# Side-chain recognition of a DUF4881 domain by a helical minibinder

The surface covered by the binder is a patch of β-strands and neighbouring loops on a DUF4881 domain-containing protein from Bryobacterales. All structures and binding changes described here come from computational prediction, with nothing measured in the laboratory.

Target sequence: MGTMKAGRLYLLAAAWGMVLAGCSGFGRVEQGQVIAYDRARGLVTIIADSNYKDPANPRFDVLPPITLRVPRNRAEMGPEPEAGRLLALNWRVGEAVVFDPATESLRRIPIAVMDVQLNVARDDVRLRGRAFPVVDRASATVTVLLPRQRAIVTFRPPEECFGWPEDTWKVGDEIRYYYKDPSQALRLMNVSKTELGGTKS

The starting design, an 83-residue minibinder: MSKEEKIAKKAFKKLFKFLKKNKKALKKFVKSQGKDPKTITKEEFKNVLMDYILLFNDEGAKFLDNEEFMDSLTSLVQEKLIK

Folding the sequences together gives this model.
């Protein structure tokens, strides 16, 4: 009598253990700005947004960067992300924050703000036929698009900045992804390139 | 019923309520992805719904790799909310 009940309890415990191993718990979500995308290897690197619940005021300040593999099935992935290095621009105090890949750190750059255009929607006529950033060496200015702030900003950075890559001044695409293993996205959305049905996030 | 099953059942009801409350936004999202809510297949709708949940409901996103949960939710939402 006792051996038959003990055998059934062991089988139930083993089956329960297999369920736990096969269901590794709930996944998680992360969101951030893409600072690098290696299409050939399927690797994307982000700076996480520590303030993602406020879409107008992202904070790309979480280091070190997170590198993850995109979903193996491309149906689980939206449009491929475009990388950038411009993490913040405060035109009221005249400061830009950029990612420096050589040191994997943030650089704070004093800028002289020359123009700010506000209320720039995703479909704004001011964006048609234009590519950002615009680096104008003759006037020593840079013009950037800040999609989350819905702004176009023209500024003069320090002279040495004109030797830097142009993507220094680009806001990279934001991605949002679902994962269990932090190094492997199971599903990934390009937030920057996703139409949201006429409703802003 | 196990603790995990109770959590999943509660989450399922809460997520369906969220989707019902946001039915118009969900239909607009389906259209924005190039699909017609009236003719979208179940498989196509599952993918669109998973993206919608990933974008707009952090608690629901925890269940994106649970096939039974997502298949059941997809069927119910398609039947009751968008067709």
């Amino acid at each position: 009598m006792g051996t038959m009940k003990a055998g059934r309890l062991y089988l139930l415990a083993a089956a329960w253990g297999m369920v736990l191993a096969g269901c590794s718990g709930f996944g998680r979500v992360e969101q951030g700005q893409v600072i690098a995308y290696d299409r050939a290897r399927g690797l994307v690197t982000i700076i996480a947004d520590s303030n993602y619940k406020d879409p107008a005021n992202p904070r790309f300040d979480v280091l070190p960067p997170i590198t993850l593999r995109v979903p193996r099935n491309r149906a689980e992935m939206g449009p491929e992300p475009e990388a950038g290095r411009l993490l913040a621009l405060n035109w009221r105090v005249g400061e830009a924050v950029v990612f420096d890949p050589a040191t994997e750190s943030l650089r704070r750059i004093p800028i002289a703000v020359m123009d700010v255009q506000l209320n720039v929607a995703r479909d704004d006529v001011r964006l048609r036929g234009r590519a950002f950033p615009v680096v104008d060496r003759a006037s020593a200015t840079v013009t950037v698009l800040l999609p989350r702030q819905r702004a176009i900003v023209t500024f003069r950075p320090p002279e040495e900045c004109f030797g830097w890559p142009e993507d220094t001044w680009k806001v990279g695409d934001e991605i949002r992804y679902y994962y269990k293993d932090p190094s492997q996205a199971l599903r990934l959305m390009n937030v920057s390139k996703t139409e949201l049905g006429g409703t802003k996030s | 019923m196990s603790k995990e099953e109770k959590i999943a059942k509660k989450a399922f009801k809460k997520l369906f309520k969220f989707l019902k409350k946001n039915k118009k936004a969900l239909k607009k999202f389906v259209k924005s992805q190039g699909k017609d809510p009236k003719t979208i297949t179940k498989e196509e709708f599952k993918n669109v719904l998973m993206d919608y949940i990933l974008l707009f409901n952090d608690e629901g996103a925890k269940f994106l790799d649970n096939e039974e949960f997502m298949d059941s939710l997809t069927s119910l939402v398609q039947e009751k909310l968008i067709k």

Initially, the binder's second helix lies against target Arg187 and Met189, while its third helix and the following loop meet target Phe26, Arg176 and Tyr178. Each mutant is built on, and compared with, the current lead, at first the starting design.

## The strand face and its edges

A61F and D65A, applied together, yield a much looser predicted binder. In the third helix, Ala61 only grazes target Val29 and Tyr178, whereas phenylalanine presses against both and Arg28. In the following loop, alanine forfeits Asp65's hydrogen bond to target Tyr178 and salt bridge to Lys180. The binder shifts, and its Asp58 loses a hydrogen bond to target Tyr52. Crowding, lost polar contacts or both could be responsible.

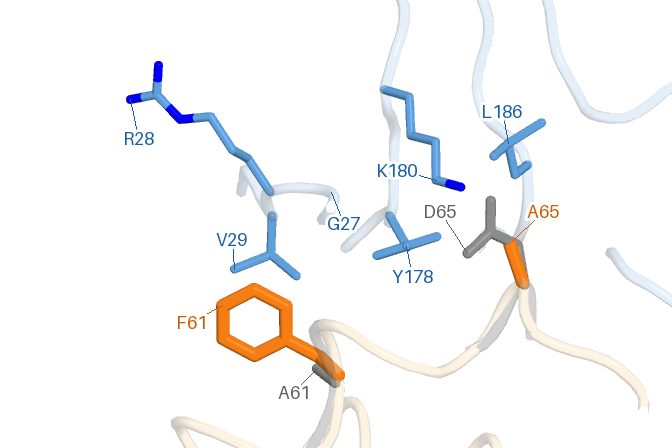
A61F and D65A near target Val29, Tyr178 and Lys180, with old side chains gray, new ones orange and target residues blue. In every panel, a dashed line is a polar contact in that particular model; some don't hold up in repeat predictions, and the text doesn't count them.

In silico, D51R should sharply lower affinity. Asp51, in the second helix, forms a salt bridge with target Arg187. Arginine bonds instead to the backbone of target Ala75, and the displaced binder also loses the hydrogen bond from its Asn47 backbone to Arg187. Placing a positive charge beside Arg187 is the likely cost.

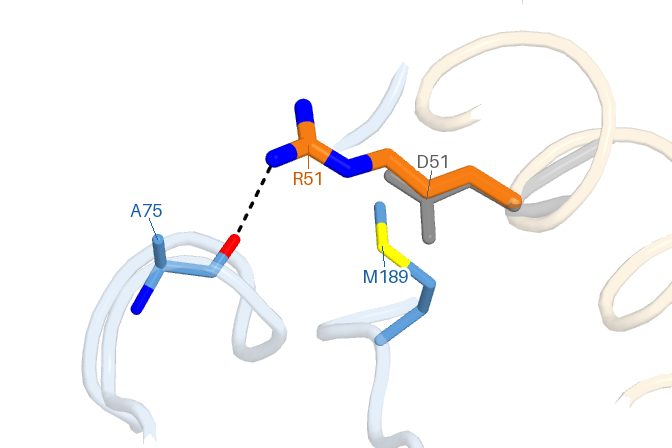
D51R with target Ala75 and Met189.

The K62D mutant's predicted binding underperforms the current lead. Lysine and aspartate at this third-helix position both touch target Phe26 and make a backbone hydrogen bond to Tyr178. The pose moves, but the contacts offer no clear explanation.

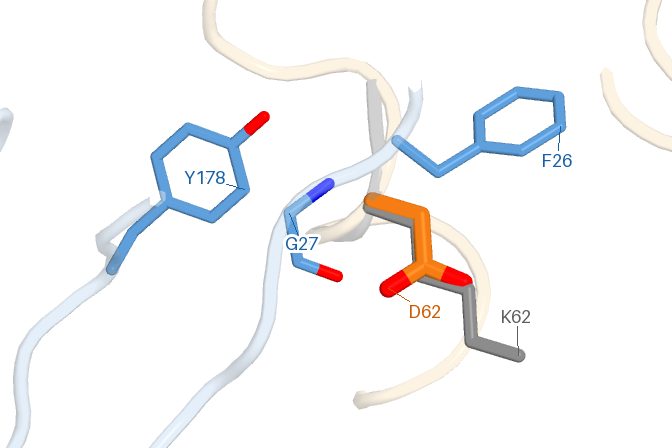
K62D with target Phe26, Gly27 and Tyr178.

If E4D and M50G are applied, binding is expected to go down. Position 4, in the first helix, makes no lasting target contact with either side chain. Met50 rests against target Arg187, which glycine scarcely reaches. Lost packing and glycine's tendency to destabilize helices are plausible causes, although the swaps are not tested separately.

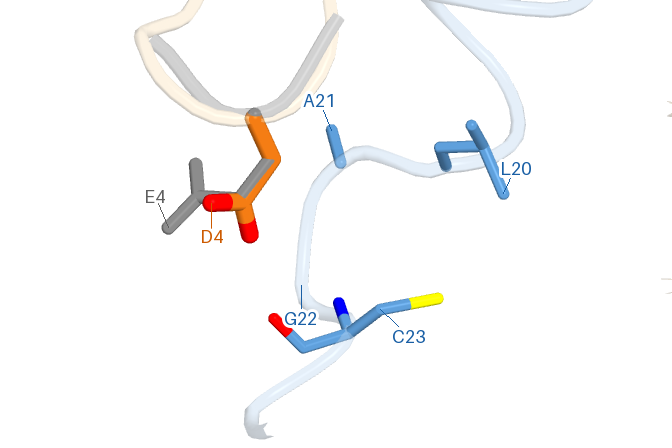
E4D with target Leu20, Ala21, Gly22 and Cys23.

Combining N47K with A61V yields a far looser binder in the model. Lysine keeps the backbone hydrogen bond from binder position 47 to target Arg187 but brings a like charge near it. Valine fills more space than alanine against target Val29 and Tyr178. As the pose shifts, binder Leu54 loses contact with target Tyr177 and Arg187. Both enlargements of Ala61 thus cost Leu54 packing, suggesting limited room, though each comes with another swap.

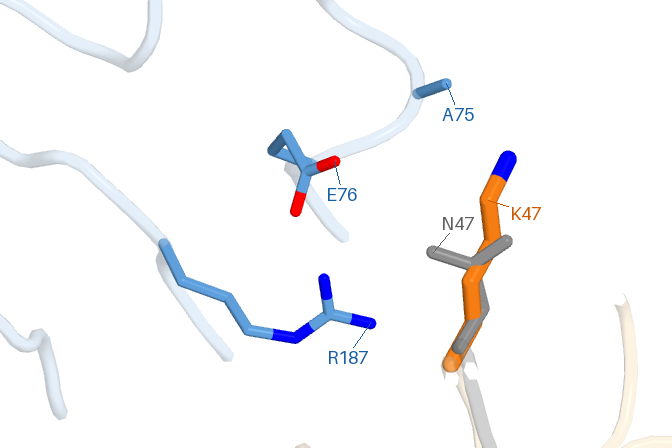
N47K with target Ala75, Glu76 and Arg187.

The pair L55V and D65E should, by computation, lower affinity substantially. Valine, in the second helix, retains leucine's contact with target Met189 and adds Leu196. Glutamate preserves the salt bridge to target Lys180 but loses the hydrogen bond to Tyr178, and the binder moves. Charge alone may therefore be insufficient at position 65, though valine, a poorer helix former, could also contribute.

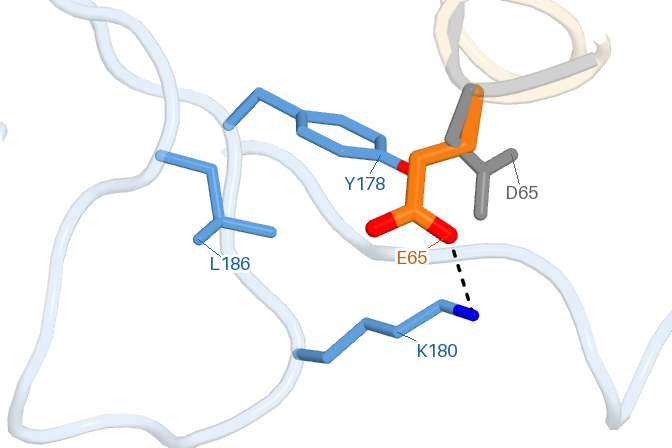
D65E with target Tyr178, Lys180 and Leu186.

## The Phe26 loop, Arg187 and the amino-terminal segment

The K62Q mutant's modelled binding outperforms the current lead. Glutamine keeps the contacts with target Phe26 and Tyr178, and in the adjusted pose its backbone forms a hydrogen bond with that of target Gly27. A neutral, polar side chain may let the main chain settle closer than lysine or aspartate does. K62Q is carried forward.

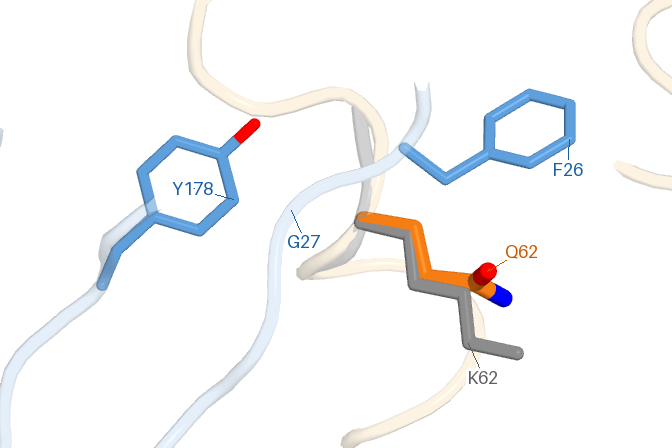
K62Q with target Phe26, Gly27 and Tyr178.

With K80R, predicted binding stays essentially flat. Lys80, in the fourth helix, lies near the like-charged target Arg8, while arginine merely brushes Ala6. Neither makes a substantial contact, and the swap is not retained.

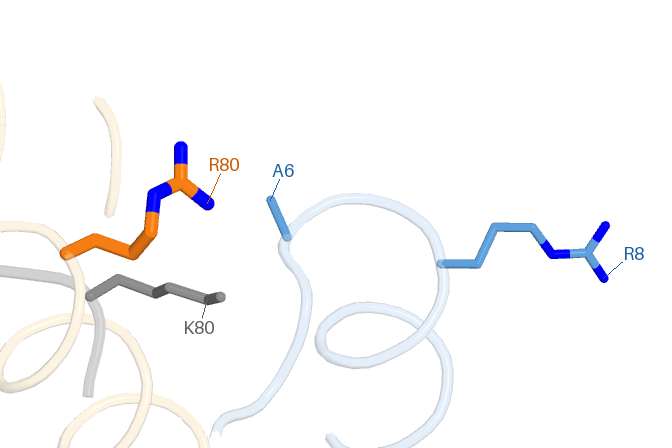
K80R with target Ala6 and Arg8.

D51N and L73I together yield a tighter predicted binder. Asparagine replaces the salt bridge to target Arg187 with a hydrogen bond and still touches Met189. Position 73, in the fourth helix, has no persistent target contact before or after. The binder resettles: its Asn47 gains hydrogen bonds to target Arg187 and the Ala75 backbone, and its Phe18 meets Thr199, while its Lys28 and Ser32 release the target's carboxy-terminal tail. This network may outweigh the lost charge pair, but neither swap is isolated. Both enter the current lead.

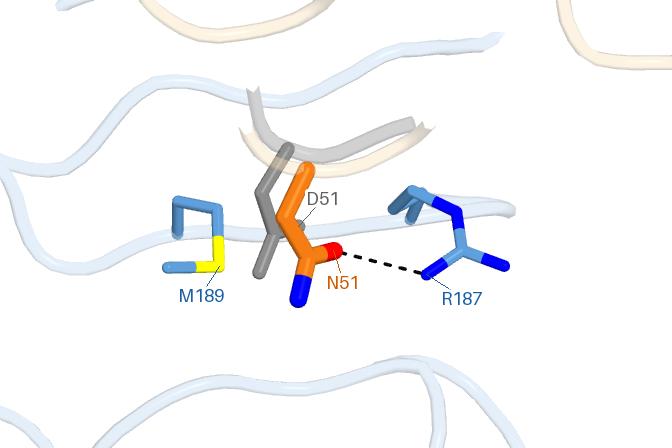
D51N with target Arg187 and Met189.

In silico, E68D should not appreciably alter affinity. Glu68, in the fourth helix, has no stable partner, and the shorter aspartate touches target Met18. An acid presumably gains little from this nonpolar neighbour, and glutamate stays.

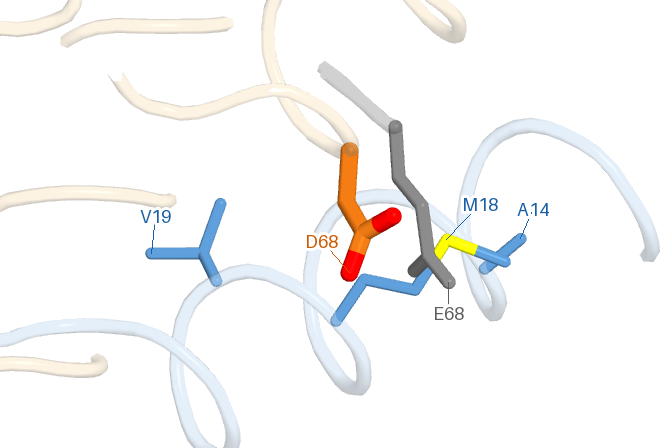
E68D with target Ala14, Met18 and Val19.

## The flank formed by Phe26 and Tyr178

The mutant carrying F29L and Q62L is predicted to underperform the current lead. In the first helix, Phe29 lies against target Leu196, whereas leucine only skims Thr194. Leu62 still touches target Phe26 but, in a shifted pose, lacks glutamine's backbone hydrogen bond to Tyr178. Either loss could account for the decline.

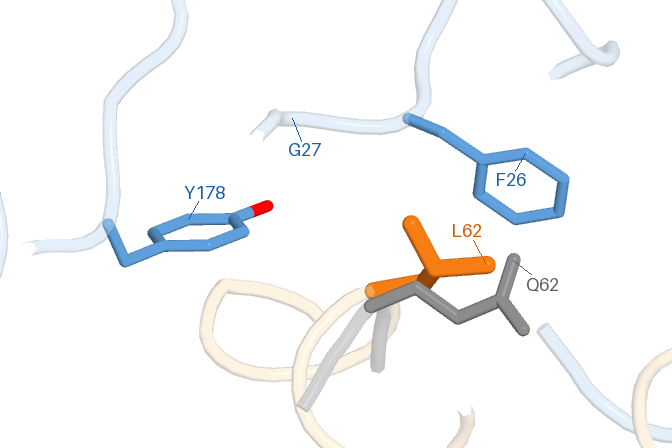
Q62L with target Phe26, Gly27 and Tyr178.

If L64F and D65T are introduced in the loop after the third helix, modelled binding stays about level. Phenylalanine keeps leucine's contact with target Tyr178 and also reaches Arg187. Threonine gives up the salt bridge but hydrogen-bonds to both target Tyr178 and Lys180. Unlike alanine and glutamate, it preserves the Tyr178 bond, which may matter more than charge, although Phe64 could be masking a cost. Neither swap is kept.

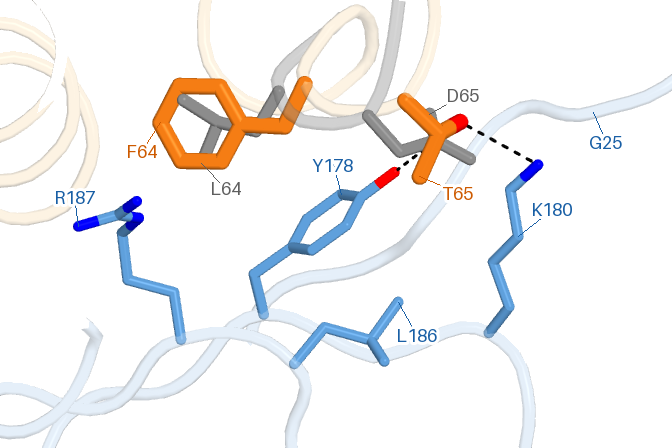
L64F and D65T with target Tyr178, Lys180 and Arg187.

## Met189 and the carboxy-terminal tail

N51F and Y52L, applied to the second helix, yield a looser predicted binder. Phe51 spreads over target Glu76, Met77, Gly78, Arg187 and Met189, but its side chain cannot hydrogen-bond to Arg187. Binder position 52 touches the tail only lightly as either residue. Binder Leu54 also loses target Met189, and Phe18 leaves the tail. Broader packing apparently fails to compensate, though Y52L may share responsibility.

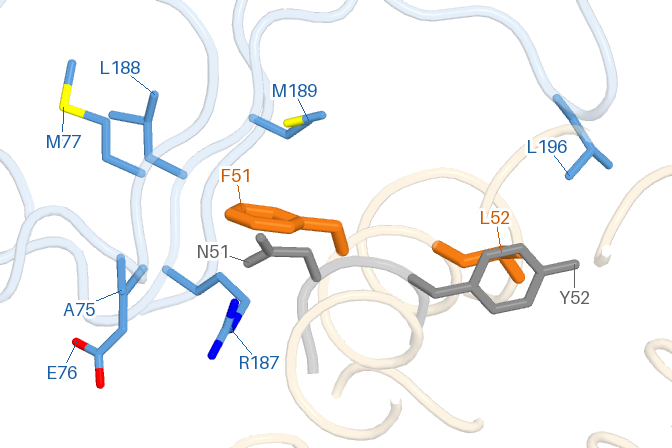
N51F and Y52L with target Glu76, Met77, Arg187, Met189 and Leu196.

In the model, F56N with E68I should raise affinity. Binder Phe56 lies against target Leu196 and Gly198 and shares a backbone hydrogen bond with Ser201. Asparagine trades these for contact with Thr199, while binder Leu55 takes up Leu196. Isoleucine at position 68 reaches the helical target residue Val19, a nonpolar pairing that plausibly offers more than either acid. The contributions cannot be separated, and both swaps are carried forward.

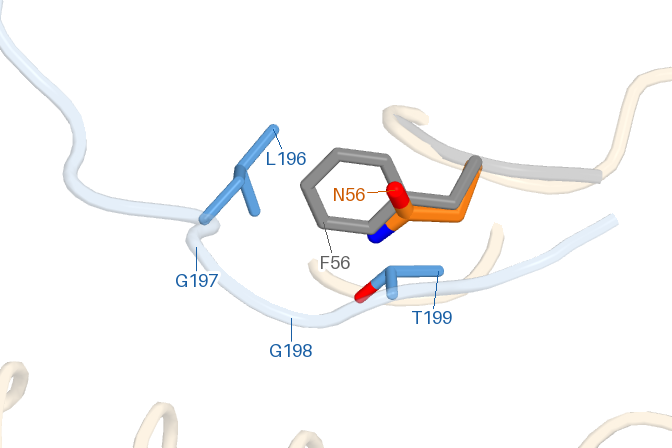
F56N with target Leu196, Gly197, Gly198 and Thr199.

The N51H mutant's predicted binding parallels the current lead. Histidine keeps the hydrogen bond to target Arg187 and the contact with Met189, adding a bond to the Ala75 backbone and packing against Glu76. The position seems to accommodate a ring that can still bond to Arg187, but the extra contacts bring no evident benefit, and asparagine remains.

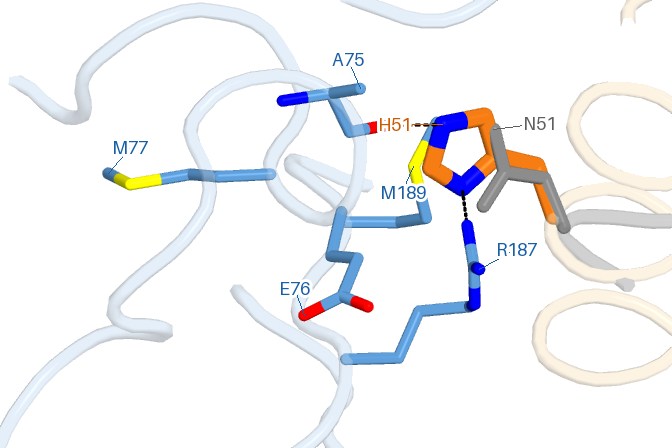
N51H with target Ala75, Glu76, Arg187 and Met189.

## The complete interface

The best design overall carries D51N, F56N, K62Q, E68I and L73I. Its interface is modelled with confidence, and its predicted binding is far better than that of the starting design.

Final sequence: MSKEEKIAKKAFKKLFKFLKKNKKALKKFVKSQGKDPKTITKEEFKNVLMNYILLNNDEGAQFLDNEIFMDSITSLVQEKLIK

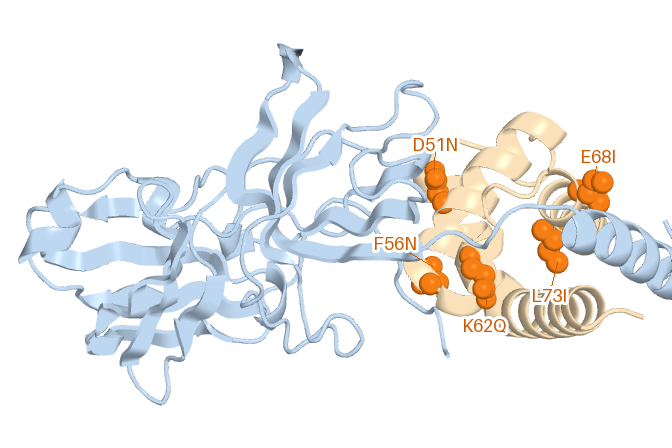
The final complex, with the target pale blue, the binder pale orange and side chains that differ from the start as orange spheres.

The predictions favor a hydrophobic centre bordered by hydrogen bonds. Binder Leu54 lies across target Val29, Arg176 to Tyr178 and Arg187 to Met189, supported by binder Met50 and Leu55, while binder Asp58 pairs with target Arg176. Leu54 and Asp58 are never swapped, so their importance is inferred from contacts.

Facing target Arg187, the favored residues are neutral and polar: asparagine at binder position 47, and asparagine or histidine at 51. Beside target Phe26, glutamine is the best residue tried at 62. Position 65 appears to need a short side chain, such as aspartate or threonine, that bonds to target Tyr178. At the margins, the binder's first helix and Tyr52 hold the target's tail, and Asn56 is favored in combination with a nonpolar Ile68 against target Val19.

The predictions argue against positive charge near target Arg187 and aspartate at binder position 62. With less certainty, because the swaps are paired, they also disfavor enlarging Ala61, glycine at 50, purely hydrophobic residues at 51 or 62, and losing the hydrogen bond from position 65 to target Tyr178.